# Single-residue edits to a nanobody against the mRNA interferase HicA from Sphingobacteriaceae

Target, HicA (possibly one domain of the full protein): MRSFTPKEIIAVLLANGFVLTRSKGSHQIFANAEKGLKTVVPMHHKDLKKGTLHSILKQADIDPDTL
Starting nanobody (VHH): EVQLLESGGGLVQAGDSLRLSCAASGRTFSRFTMGWFRQAPGKEREFVAAISRSGGSTYYADSVKGRFTISRDNAKNTVYLQMNSLKPEDTAIYYCAAAYRATPSGVYIAEAYIYWGQGTQVTVSS

No laboratory measurement supports the structures or the binding outcomes described here; both were computed and should be read as predictions.

1. Y115D, in CDR3 of the binder, was tested on the starting design, which served as the first current lead. It was predicted to leave binding about the same, so the lead did not change. Binder Y115 had hydrogen-bonded to target R2, in a loop, whereas D115 had no steady target contact. Aspartate's negative charge near the positively charged arginine may have offset the lost bond.

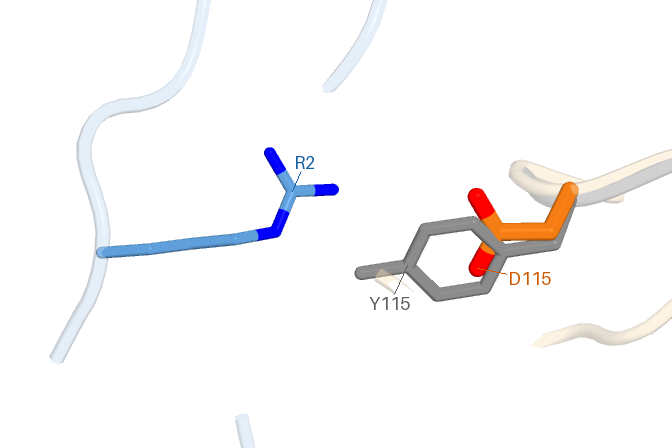
Close-up of Y115D, with the old side chain in gray, the new one in orange and target residue R2 in blue. Here and below, any dashes link polar atoms that lie close in one sampled model; a bond that most other predictions lack is treated as absent in the text.

2. G106Y placed a large aromatic side chain at a CDR3 glycine. The mutant was a poorer predicted binder, and the current lead was kept. G106 had only grazed target L14 and A15, on a helix. With tyrosine there, the model gave no interface placement that could be trusted, so its new contacts cannot be described. The added bulk was probably hard to fit beside this closely approached surface.

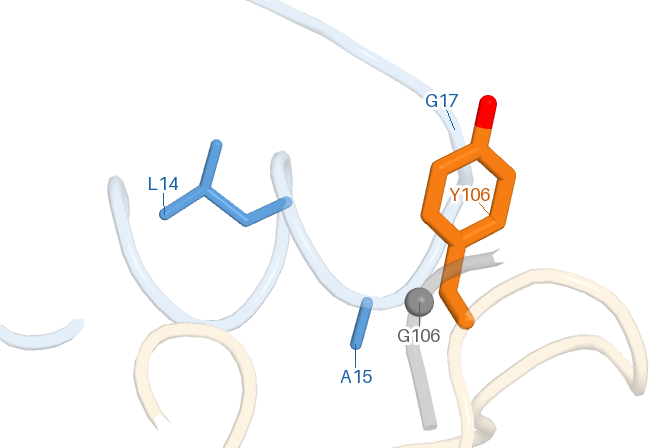
Close-up of G106Y, with target residues L14, A15 and G17.

3. G106P tried a smaller but rigid residue at the same position. It came out behind in the prediction, and the current lead stayed in place. The light touch of G106 on target L14 and A15 was again replaced by an arrangement too uncertain to interpret. Proline restricts the backbone where glycine leaves it flexible, so lost flexibility may have contributed, along with the added side chain.

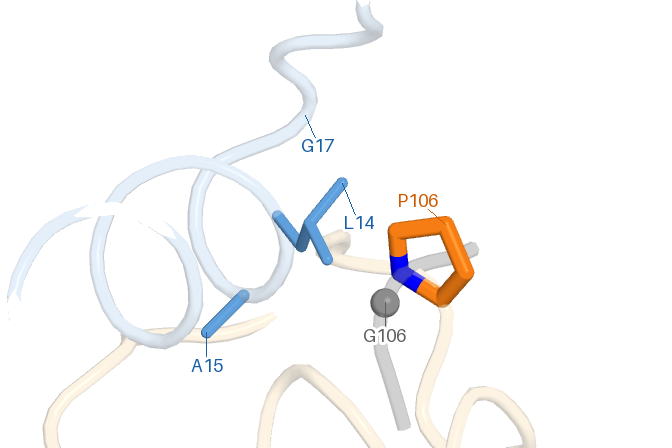
Close-up of G106P, laid onto the earlier design's pose, with target residues L14, A15 and G17.

4. Y115L returned to the residue facing target R2. This edit was predicted to weaken binding and was not carried forward. Tyrosine's hydrogen bond to R2 had no possible replacement from the leucine side chain, which is nonpolar and uncharged. That loss is a likely reason for the result, although the mutant's own interface was not modelled with confidence. Unlike aspartate, leucine offers arginine no opposite charge.

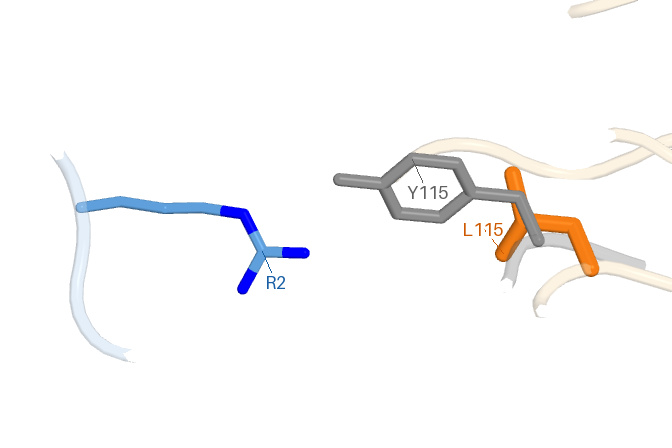
Close-up of Y115L, with target residue R2.

5. R101W exchanged a charged CDR3 side chain for a large aromatic one. The mutant was a poorer predicted binder than the current lead, which therefore remained. In the lead, the backbone of R101 hydrogen-bonded to target N16, while its positive side chain lay close to target K35, another positive charge. Tryptophan removed that like-charge pairing, yet no dependable interface resulted. Its bulk may have outweighed any electrostatic relief.

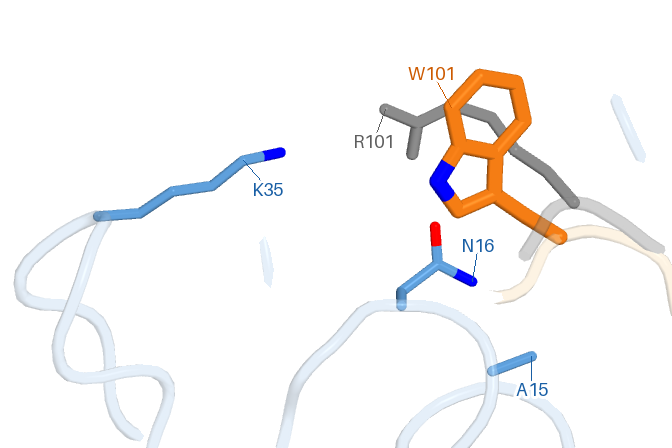
Close-up of R101W, laid onto the earlier design's pose, with target residues A15, N16 and K35.

6. A99W, near the start of CDR3, was predicted to diminish binding, and the current lead was retained. The small side chain of A99 had made only slight contact with target A15. Tryptophan is far larger, and the model could not place the resulting complex reliably. A plausible reading is that the space beside this helix was too limited for so large a ring system.

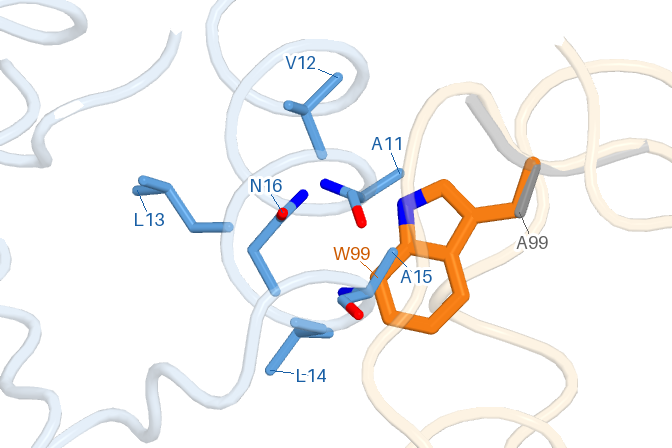
Close-up of A99W, laid onto the earlier design's pose, with target residues A11, V12, L13, L14, A15 and N16.

7. Y113F removed a single hydroxyl group from a CDR3 tyrosine. Even this modest edit came out behind in the prediction, leaving the current lead unchanged. Y113 had made only marginal contact with target A11, and no trustworthy position was obtained for F113. The known contacts do not explain the result: they show no hydrogen bond from the hydroxyl to the target.

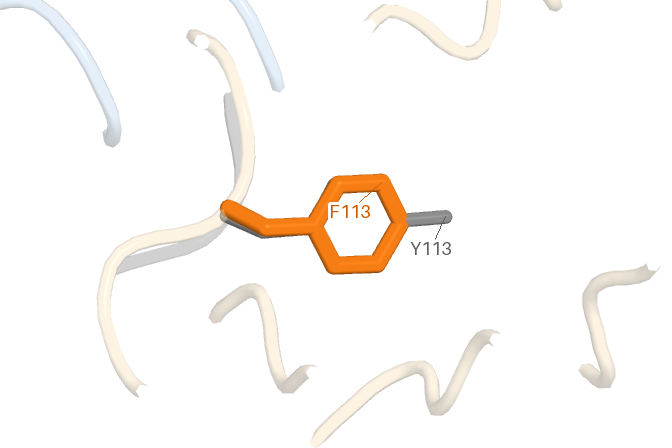
Close-up of Y113F, laid onto the earlier design's pose, with no target residue close enough to be drawn.

8. R101P was predicted to boost binding by a large margin, and the mutant became the current lead. The backbone hydrogen bond from R101 to target N16 was lost, as was the positive charge near target K35. P101 lightly touched target A15, N16 and T66. Elsewhere, binder I114 gave up its packing on target F4 and gained packing on A11. Relief of the like-charge clash may have helped, but R101W removed the same charge without benefit, so a compact replacement seems to matter too.

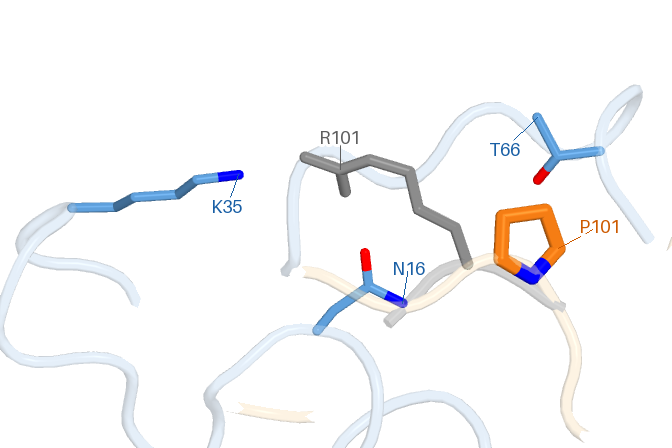
Close-up of R101P, with target residues N16, K35 and T66.

9. Y108R was added to the lead carrying R101P. It came out far ahead in the prediction, and the double mutant R101P/Y108R became the current lead. Neither Y108 nor R108 made a steady contact with the target. The edit replaced an aromatic side chain with a positively charged one, but the modelled contacts give no reason for so large a gain.

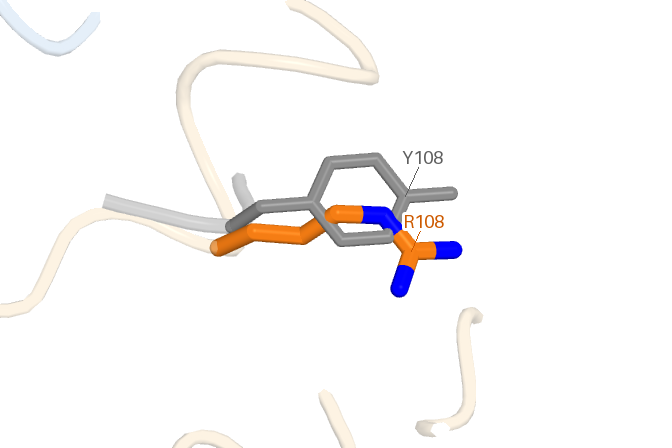
Close-up of Y108R, with no target residue close enough to be drawn.

10. I114K put a charge where the current lead had a greasy side chain. The mutant was a far poorer predicted binder, and the lead stood. I114 had packed on target E8 and A11, both on a helix. Although lysine could in principle attract the negative charge of E8, no reliable interface emerged. Losing a nonpolar side chain suited to A11 probably cost more than any such attraction returned.

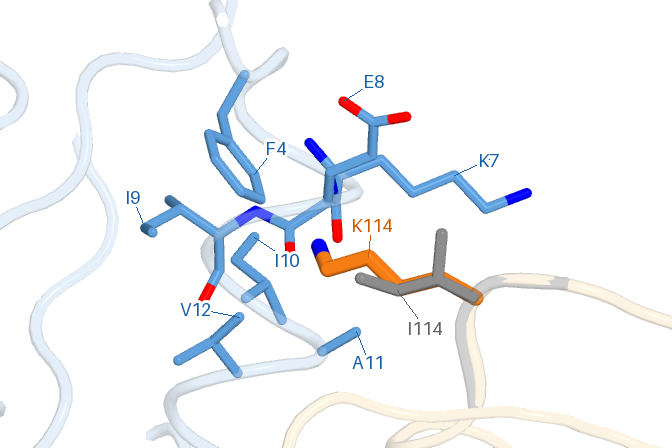
Close-up of I114K, laid onto the earlier design's pose, with target residues F4, K7, E8, I9, I10, A11 and V12.

11. Y100N was predicted to weaken binding greatly, so the current lead was retained. In the lead, the aromatic side chain of Y100 packed on target F4 and L67, two nonpolar loop residues. Asparagine is smaller, polar and not aromatic, making it a poor substitute for that packing. The model found no arrangement of this mutant firm enough to show what replaced it.

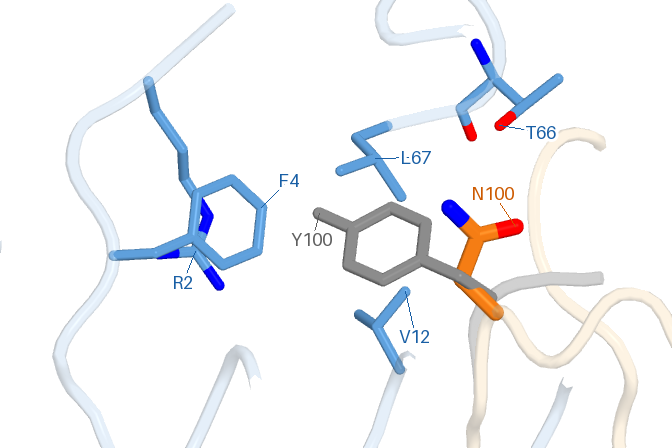
Close-up of Y100N, laid onto the earlier design's pose, with target residues R2, F4, V12, T66 and L67.

12. Y100I kept a nonpolar side chain at the same position but removed its aromatic ring. It too came out far behind in the prediction, and the current lead did not change. I100 still packed on target L67 and gained contact with V12, but lost F4. Side-chain hydrogen bonds from binder R31 to the backbone of L67 and from binder T103 to the backbone of A15 also disappeared, as did I114's packing on A11. Nonpolar character alone therefore seemed insufficient; the tyrosine's aromatic ring may be needed against F4.

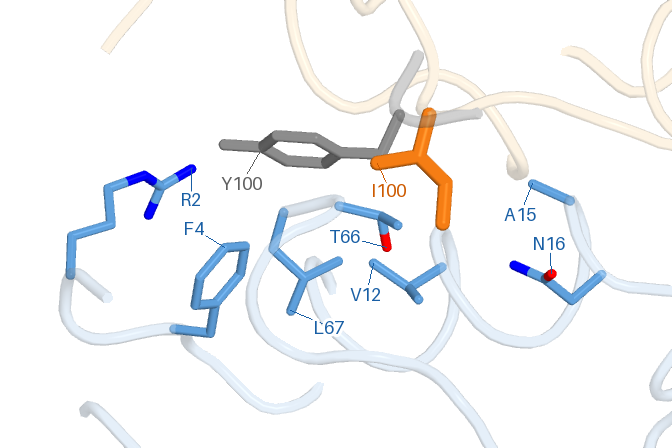
Close-up of Y100I, with target residues R2, F4, V12, A15, N16, T66 and L67.

13. G106Y was tested again, now alongside R101P and Y108R. The mutant was a much poorer predicted binder than the current lead, which was kept. G106 still made only slight contact with target L14 and A15, and tyrosine again left the interface unresolved. The two earlier edits had not made this position tolerant of a large side chain, which is consistent with limited space there.

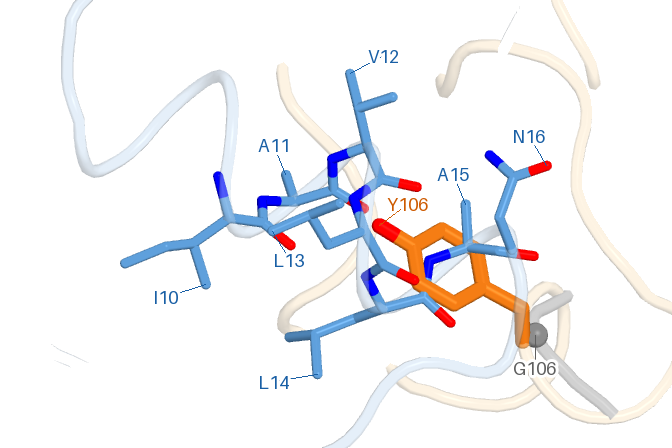
Close-up of G106Y, laid onto the earlier design's pose, with target residues I10, A11, V12, L13, L14, A15 and N16.

14. A102T made a small increase in size and introduced a hydroxyl group. It was predicted to diminish binding severely, and the current lead remained. A102 had packed directly on target A15, one small nonpolar side chain against another. No confident placement was available for T102. The extra bulk and polarity may both have been unwelcome in this close contact, but this edit does not separate them.

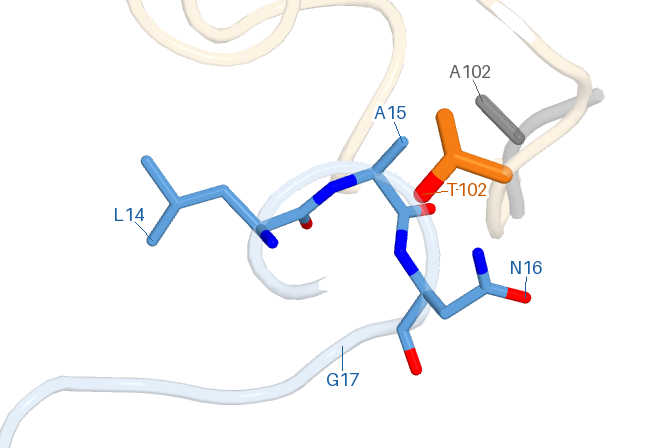
Close-up of A102T, laid onto the earlier design's pose, with target residues L14, A15, N16 and G17.

15. Y115N gave a poorer predicted binder, though the drop was less severe than for the preceding edit, and the current lead was kept. The hydrogen bond from Y115 to target R2 was lost, and N115 formed no steady contact. Binder I114 also lost its packing on target E8 and A11. Asparagine is polar but uncharged, so it could not offer R2 the opposite charge that aspartate had provided in the starting design.

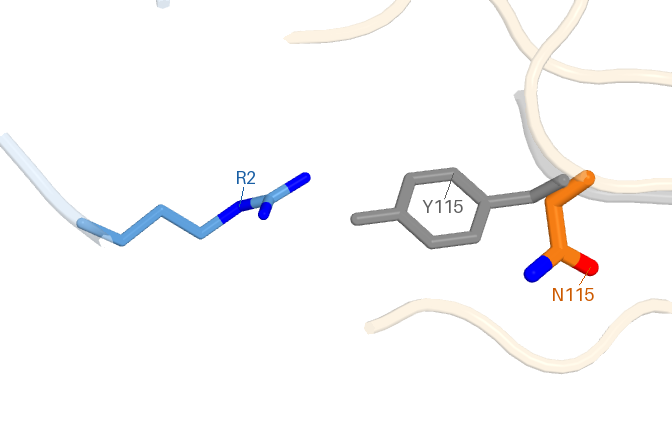
Close-up of Y115N, with target residue R2.

16. T103L was predicted to weaken binding by a wide margin, so the current lead was unchanged. L103 kept the backbone-to-backbone hydrogen bond with target A15 and the packing on target N16. What vanished was the additional hydrogen bond from the threonine side chain to the backbone of A15. Leucine's nonpolar side chain cannot make that bond, which is the likeliest reason for the loss.

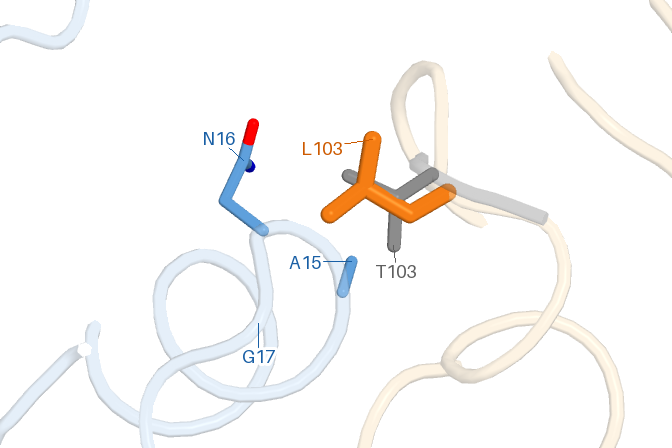
Close-up of T103L, with target residues A15, N16 and G17.

17. A102W replaced the small residue facing target A15 with a very large one. The mutant came out far behind in the prediction, and the current lead was retained. The packing of A102 on A15 gave way to an interface that could not be assigned with confidence. Tryptophan is nonpolar enough to suit A15, so excess size is the more likely problem.

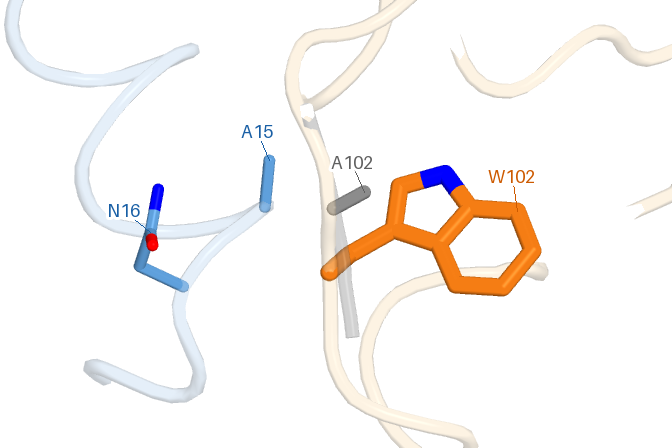
Close-up of A102W, laid onto the earlier design's pose, with target residues A15 and N16.

The best design overall was R101P/Y108R, predicted to bind far better than the starting nanobody.

Final nanobody: EVQLLESGGGLVQAGDSLRLSCAASGRTFSRFTMGWFRQAPGKEREFVAAISRSGGSTYYADSVKGRFTISRDNAKNTVYLQMNSLKPEDTAIYYCAAAYPATPSGVRIAEAYIYWGQGTQVTVSS

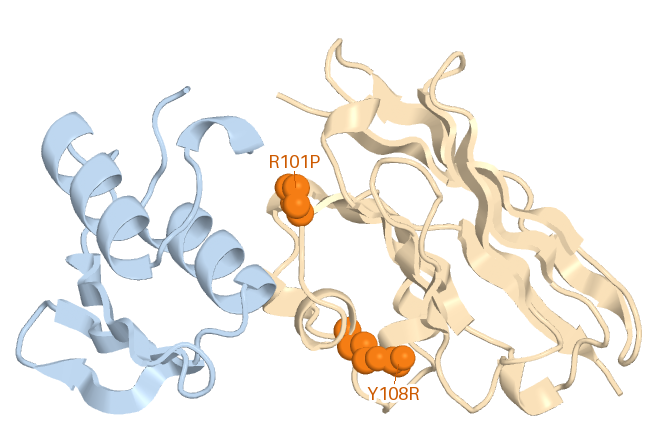
The whole final complex, with the target in pale blue, the binder in pale orange and the side chains that differ from the start as orange spheres.

For this target, the predictions favor a CDR3 that fits closely against the helix around A11 to N16 while also reaching the loop residues R2, F4 and L67. Position 100 favors tyrosine: both asparagine and isoleucine fared far worse, suggesting a need for an aromatic surface against F4 and L67. Position 102 favors alanine against A15, and position 103 favors threonine, whose side chain adds a hydrogen bond to the backbone there. At 114, isoleucine suits A11 and the neighboring E8, while lysine does not. Position 115 favors tyrosine facing R2; aspartate was roughly neutral in the starting design, but leucine and asparagine were poorer.

Large additions at 99, 102 and 106 are best avoided, and glycine at 106 also outperformed proline. Position 101 favors proline over arginine or tryptophan, so removing the charge near K35 is not enough by itself. Arginine at 108 was strongly favored once proline was present at 101, but it was not tested without that change, and its benefit remains unexplained by contacts. The same caution applies to the preference for tyrosine over phenylalanine at 113.